# Minibinder swaps against Sphingobacterium cytochrome c

Target, cytochrome c from Sphingobacterium: MQYATNGQKIYVKHCQNCHGANGEGLGKLYPPLTDANFLNENRSKLACIVKNGMSGEIKVNNTLFNQQMPGVPELSSVDIAYVLTYVTTYFGDSKTHFKKEEIEDFLKNCK

Starting binder: NERRIRALREQLEFLEALEREIDSRQLRHFRRAFKKVVDEAPRYSEEELKEAIREFLEFNRRFYENLGEPPPEKVERFREYLQ

Co-folded model of the target and the binder:
Amino acid sequence: MQYATNGQKIYVKHCQNCHGANGEGLGKLYPPLTDANFLNENRSKLACIVKNGMSGEIKVNNTLFNQQMPGVPELSSVDIAYVLTYVTTYFGDSKTHFKKEEIEDFLKNCK
Amino acid sequence: NERRIRALREQLEFLEALEREIDSRQLRHFRRAFKKVVDEAPRYSEEELKEAIREFLEFNRRFYENLGEPPPEKVERFREYLQ
């Protein structure tokens, strides 16, 4: 079963209304997910962002965003691996998959 | 800009009512984010107000598309304030 197909289904259900079908974001409310530098620089934090949400000011594509993002605590580590692989490969520039074990490790270090 | 600010407040009330009918995490978060925008709206320029209107319209387009329904006329009429 392909990571991209499963990741896309999760993205449509939990992320797409805010971040857009192409990861374009929404004005100044929700950042785009197409900033490959942001995704790469924050790779170790993305799992925590998806699971627990985030708050505080961030800069994406030279635009400041300061809205609180809700988490999706019901997503399993496998689901998080799927959706992050989808986001980073299709909207970013990653050529690798996230693995369940990697996500589990990232989630231990949230905060 | 006073008319646009009143229209933003009316749309916030719409979202609050919609949130009571539909249990959606993304809708709840958008309503909260939109409330902050509406609270700050008196300080916005004309272009910032139009941007807020565009943000609302696009979120609702996405939300209702995902539901398989057209946006309500009350939401669609908000587009008039972009002029």

Every structure and effect on binding here is a computed estimate, presumably reasonable but never measured.

## Helix 2 beside target Y30

Given H29N, the mutant is expected to surpass the starting design in binding the target. Binder H29, on helix 2, hydrogen bonds to target Y30 and the backbone of target Q68, and rests against those residues and P70. Asparagine keeps the hydrogen bonds and the P70 contact while shedding the other packing. On helix 3, binder N66 gains a hydrogen bond to the backbone of target V12. The smaller amide may do the same polar job while letting the helices settle better. H29N is carried forward, and this mutant becomes the baseline, the best design so far.

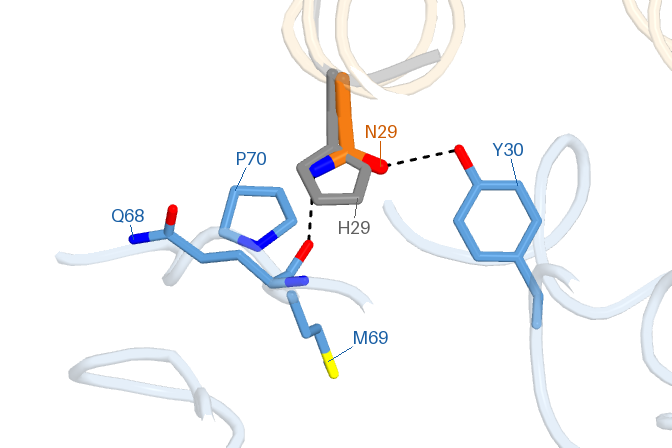
H29N beside target Y30, Q68, M69 and P70, with the old side chain in gray, the new one in orange and target residues in blue. Only one of the repeated predictions is pictured each time, with dashes for its possible hydrogen bonds; the discussion ignores those that don't recur across predictions.

## The loop and helix 1

S24N is predicted to strengthen binding relative to the baseline. Neither serine nor asparagine makes a lasting target contact from this binder loop position, so the contacts do not explain the gain. Asparagine might suit the turn into helix 2. The baseline is now H29N+S24N.

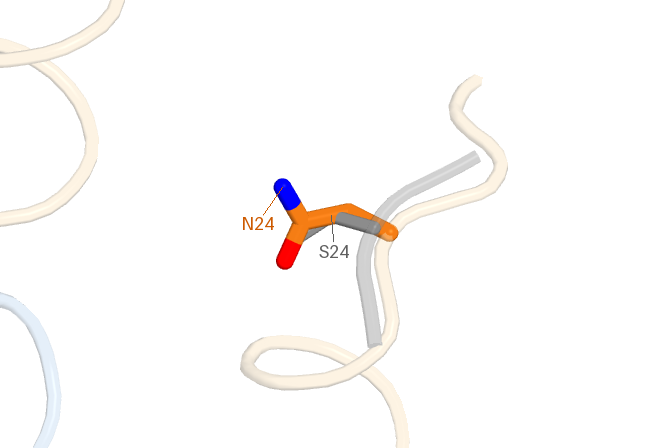
S24N, with no target residue near enough to draw.

Modelled R4L. Predicted verdict: a gain. Position 4 lies on binder helix 1, and neither side chain holds on to the target. Elsewhere, binder A33 gains packing against target Q67, and binder F30 and E55 against target L26, although the F30 contact also appears in the starting design. Any benefit is presumably indirect, perhaps through the way the helices sit together. The baseline becomes H29N+S24N+R4L.

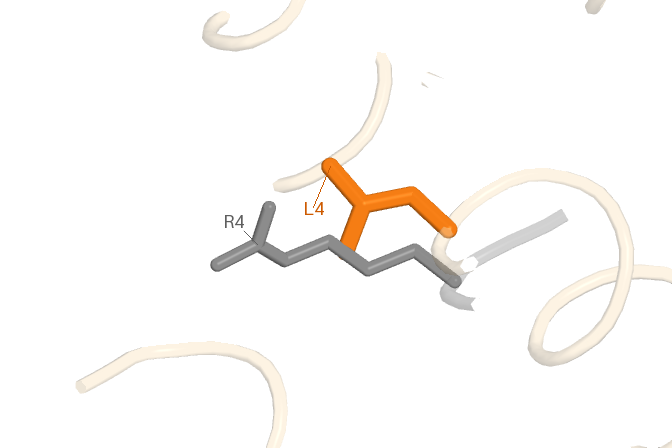
R4L, with no target residue within drawing range.

## Helix 3 beside target N17

R62L is predicted to weaken binding severely. From helix 3, binder R62 hydrogen bonds to the backbones of target N17, C18 and G25, lies against target N17 and G20, and forms a salt bridge with target E24. With leucine, the binder cannot be placed on the target with confidence. Leucine has no charge and no side-chain donors, so the likely cause is the loss of a polar anchor. R62 stays.

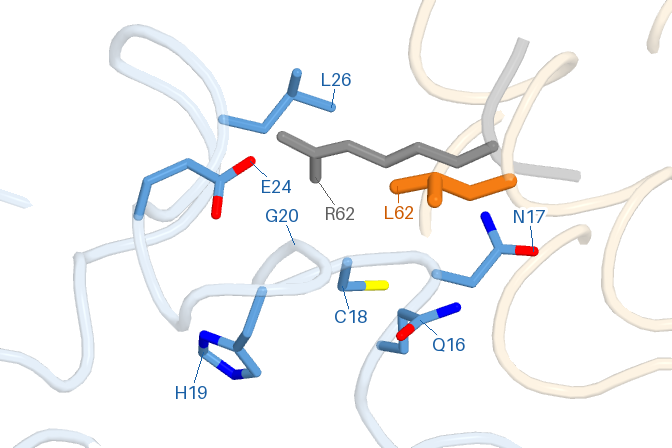
R62L among target Q16, N17, C18, H19, G20, E24 and L26.

Assessed for binding, the N66D mutant is expected to hold the target far less strongly than the baseline. Binder N66 hydrogen bonds to target N17 and the backbone of target V12, whereas aspartate only grazes N17. Aspartate has a similar shape but cannot donate to a backbone carbonyl, which probably matters here.

Helix 2 is affected too: binder R25 loses its packing against target P70 and V72, and binder Q26 its bond to the backbone of target K13. Binder K36 gains a bond to the backbone of the target's own N66. The swap is dropped.

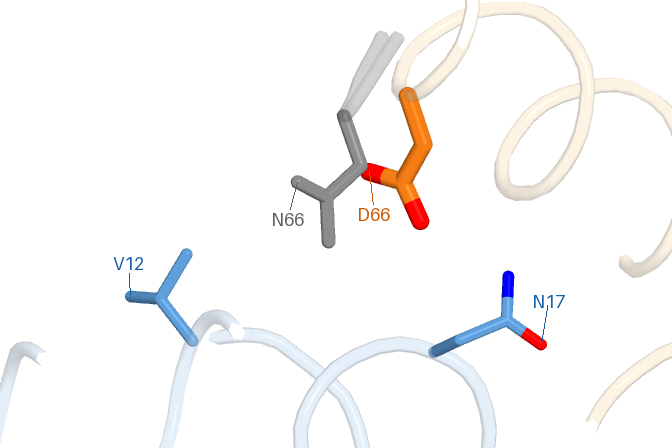
N66D next to target V12 and N17.

## Helix 2 between target L26 and P70

Given F30W, the mutant is expected to fall far short of the baseline in binding. Binder F30 sits against target L26, L29 and Y30, and its backbone hydrogen bonds to that tyrosine. Tryptophan retains all of this, while binder N66 loses its bond to target N17. The local contacts do not explain so large a drop, though the bulkier ring may nudge the binder out of its preferred position. F30 stays.

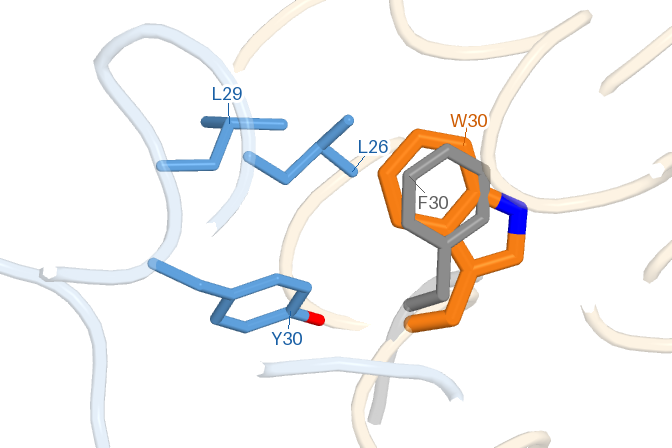
F30W against target L26, L29 and Y30.

N29E weakens predicted binding to the target. Glutamate keeps the contact with target P70 but lacks asparagine's hydrogen bonds to target Y30 and the Q68 backbone. Binder E55 also comes away from target L26. A longer, charged side chain with no donor seems a poor match for this site, and the baseline keeps N29.

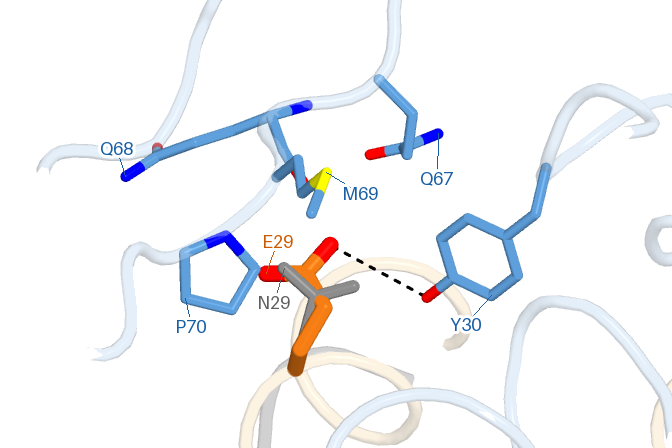
N29E near target Y30, Q67, Q68, M69 and P70.

Modelled F30Q. Predicted verdict: a large loss. Glutamine hydrogen bonds to target Y30 but gives up the ring's packing against target L26, L29 and Y30. Binder N29 and N66 lose their bonds to the target backbone, and binder E55 leaves target L26. New contacts from binder R32, K36 and R62, to target Q68, N66 and L26 respectively, do not compensate. Together with F30W, this suggests that the patch needs a hydrophobic group of about phenylalanine's size. The swap is set aside.

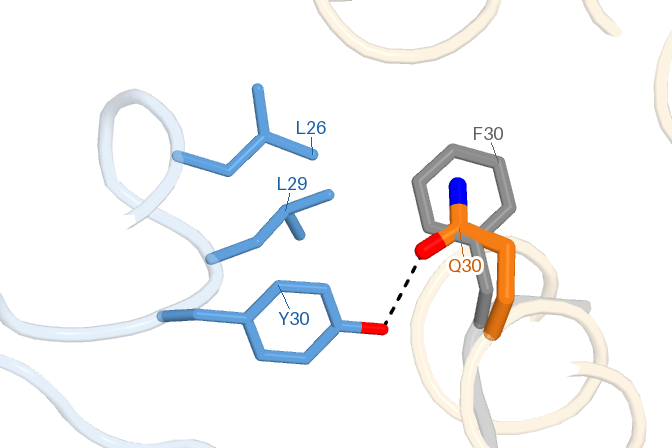
F30Q facing target L26, L29 and Y30.

N29F is computed to weaken binding. The ring lies against target Q68, M69 and P70 but cannot make asparagine's hydrogen bonds. Next door, binder F30 loses its packing and backbone bond with target Y30, and binder E55 loses target L26. Added bulk appears to be a poor trade for polar contacts, especially when it disturbs a neighbour. N29 remains.

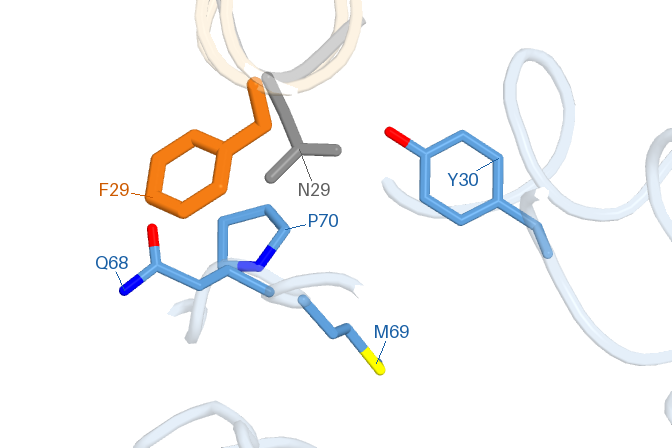
N29F alongside target Y30, Q68, M69 and P70.

## The edges of the interface

For the E48Q mutant, predicted binding is about as strong as the baseline's. Binder E48, on helix 3, only brushes target K28, and glutamine makes no persistent contact. The opposite charges probably meet too loosely to contribute much. The swap is not kept.

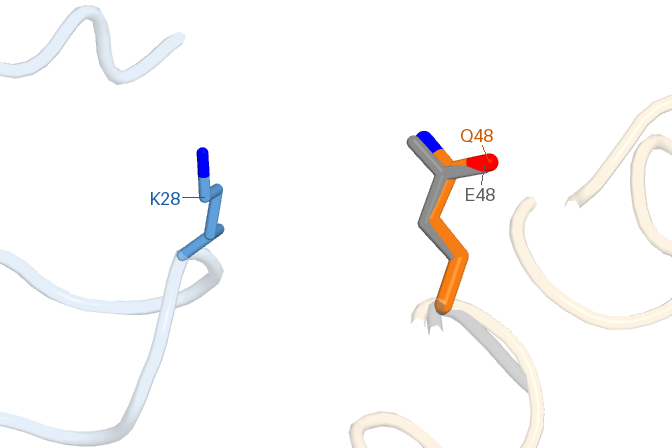
E48Q near target K28.

Given F63Y, the mutant is expected to fall short of the baseline in binding. Either ring at this helix 3 position only skims target N17, but with tyrosine, binder N66 loses its hydrogen bond to that residue. The added hydroxyl may disturb local packing, although the contacts leave the cause uncertain. F63 stays.

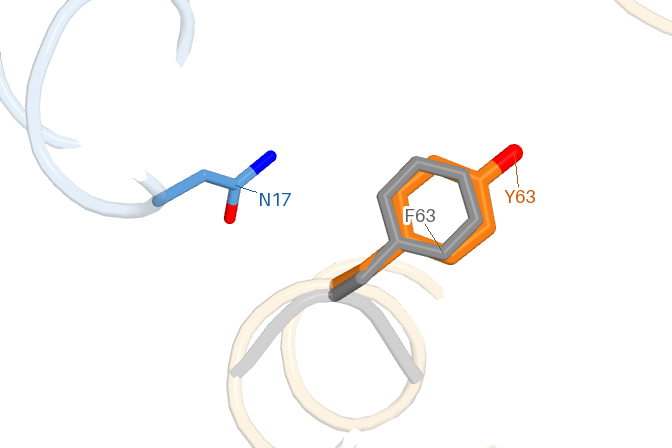
F63Y beside target N17.

K36R leaves predicted binding essentially unchanged. On binder helix 2, lysine hardly reaches target Q67, while arginine hydrogen bonds to it. A bond at the rim may do little more than replace one with water, at the cost of restraining a flexible side chain. The baseline keeps K36.

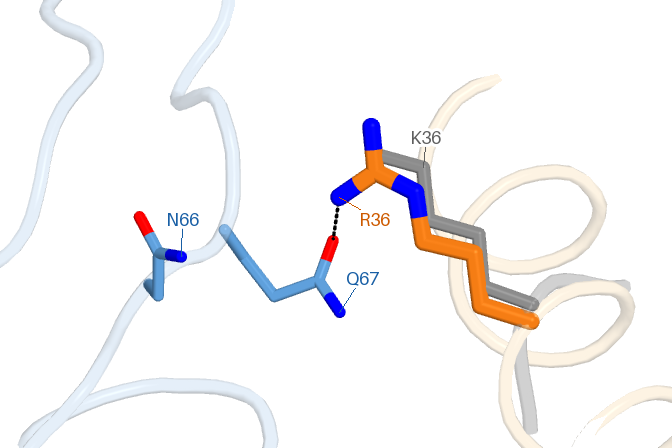
K36R with target N66 and Q67.

Modelled R25Y. Predicted verdict: about neutral. Binder R25, on helix 2, leans on target P70 and V72, bonds to the backbone of target G71 and forms a salt bridge with target E74. Tyrosine retains only the P70 contact and adds a hydrogen bond to target H14. Binder Q26 exchanges its bond to the backbone of target N17 for one to the side chain, and loses packing against target C15 and N17. The new arrangement seems to roughly balance the old, so the salt bridge looks replaceable. R25 stays.

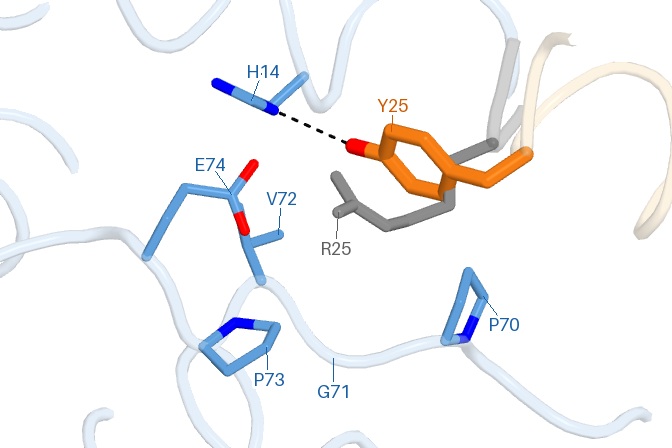
R25Y among target H14, P70, G71, V72, P73 and E74.

## Along the target loop from G20 to Y30

R62F is predicted to weaken binding drastically. Where binder R62 engages the target backbone and E24, phenylalanine yields no reliable bound arrangement. As with leucine, hydrophobic bulk apparently cannot stand in for a charged hydrogen bond donor. The swap is dropped.

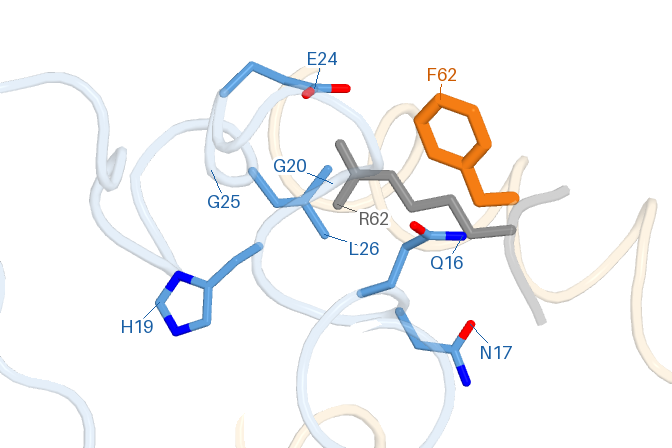
R62F laid onto the baseline's pose, near target Q16, N17, H19, G20, E24, G25 and L26.

The N29D mutant, as modelled, binds the target far less strongly than the baseline. Aspartate keeps the bond to target Y30 and the contact with target P70, but not the bond to the backbone of target Q68. Binder A33 also loses target Q67, and binder N66 its bond to the backbone of target V12.

Histidine and asparagine can donate to the Q68 backbone, while glutamate, phenylalanine and aspartate cannot, which points to a need for a donor. The contacts do not settle why aspartate costs more than glutamate. N29 is retained.

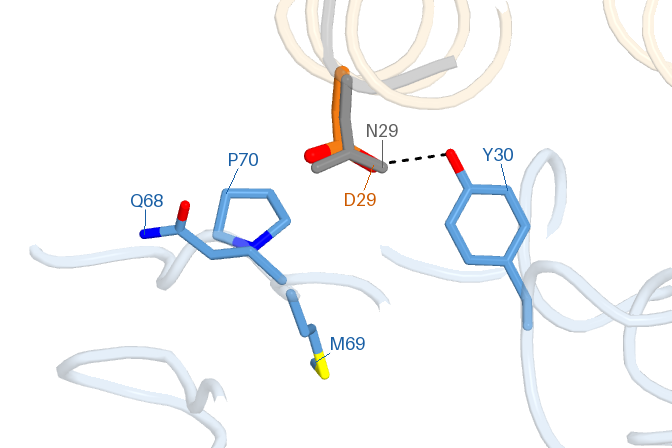
N29D beside target Y30, Q68, M69 and P70.

Given E58M, the mutant is expected to roughly equal the baseline in binding. Binder E58, on helix 3, touches target L26 and sits near the like charge of target E24. Methionine keeps the packing and removes that charge, while binder N66 loses its bond to target N17. These effects may cancel, or each may be small. The same bond disappears in F30W and F63Y, so its loss alone is unlikely to explain those results. E58 stays.

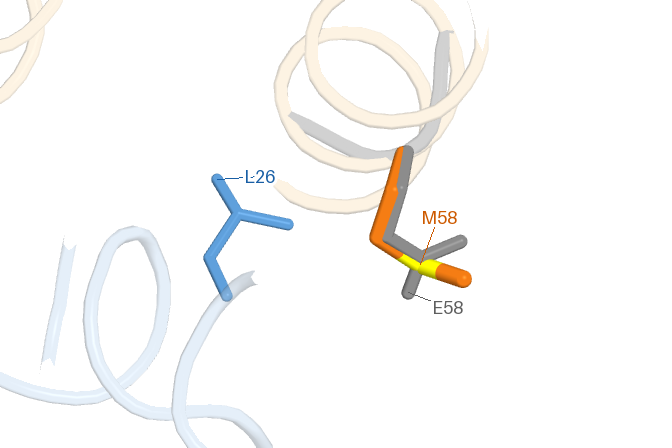
E58M against target L26.

R62N sharply weakens predicted binding to the target. No dependable complex emerges once asparagine replaces binder R62 with its backbone bonds and salt bridge. Polarity alone therefore seems insufficient: like leucine and phenylalanine, asparagine lacks arginine's combination of reach, positive charge and donors. The baseline is unchanged.

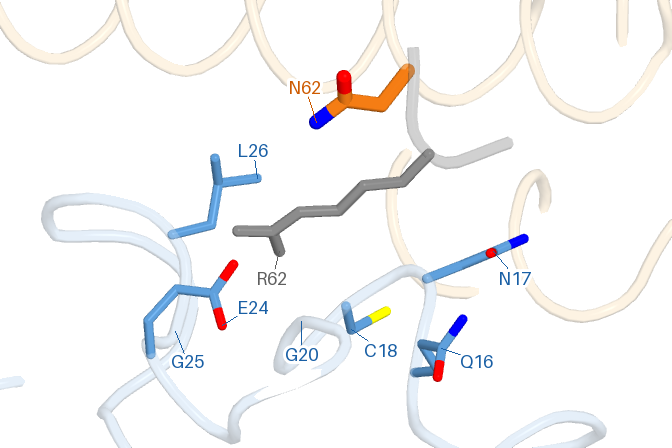
R62N among target Q16, N17, C18, G20, E24, G25 and L26.

## The whole interface

The best design overall is R4L+S24N+H29N. It is predicted to bind far better than the start, with a confidently modelled interface.

Final binder: NERLIRALREQLEFLEALEREIDNRQLRNFRRAFKKVVDEAPRYSEEELKEAIREFLEFNRRFYENLGEPPPEKVERFREYLQ

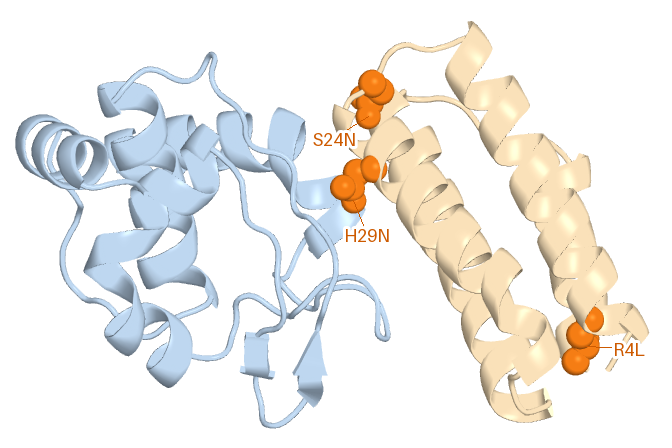
The final complex, with the target in pale blue, the binder in pale orange and the side chains changed by R4L+S24N+H29N as orange spheres.

The predictions favor a binder that covers the hydrophobic patch of target L26, L29 and Y30 and hydrogen bonds to the target backbone around it. On binder helix 2, that means phenylalanine at 30 and a compact, neutral donor, asparagine, at 29. On helix 3, it means arginine at 62 for target E24 and the nearby backbone, asparagine at 66 for target V12 and N17, and phenylalanine over tyrosine at 63. Binder Q26, A33, E55 and F59 also line the interface, but their preferences are untested.

Binder positions 25, 36, 48 and 58 each tolerate the swap tried, without a clear gain, while L4 and N24 are favored despite making no lasting target contact. The predictions argue against replacing binder R62, placing an acid at 29 or 66, putting a bulky hydrophobic ring at 29, or making position 30 larger or polar.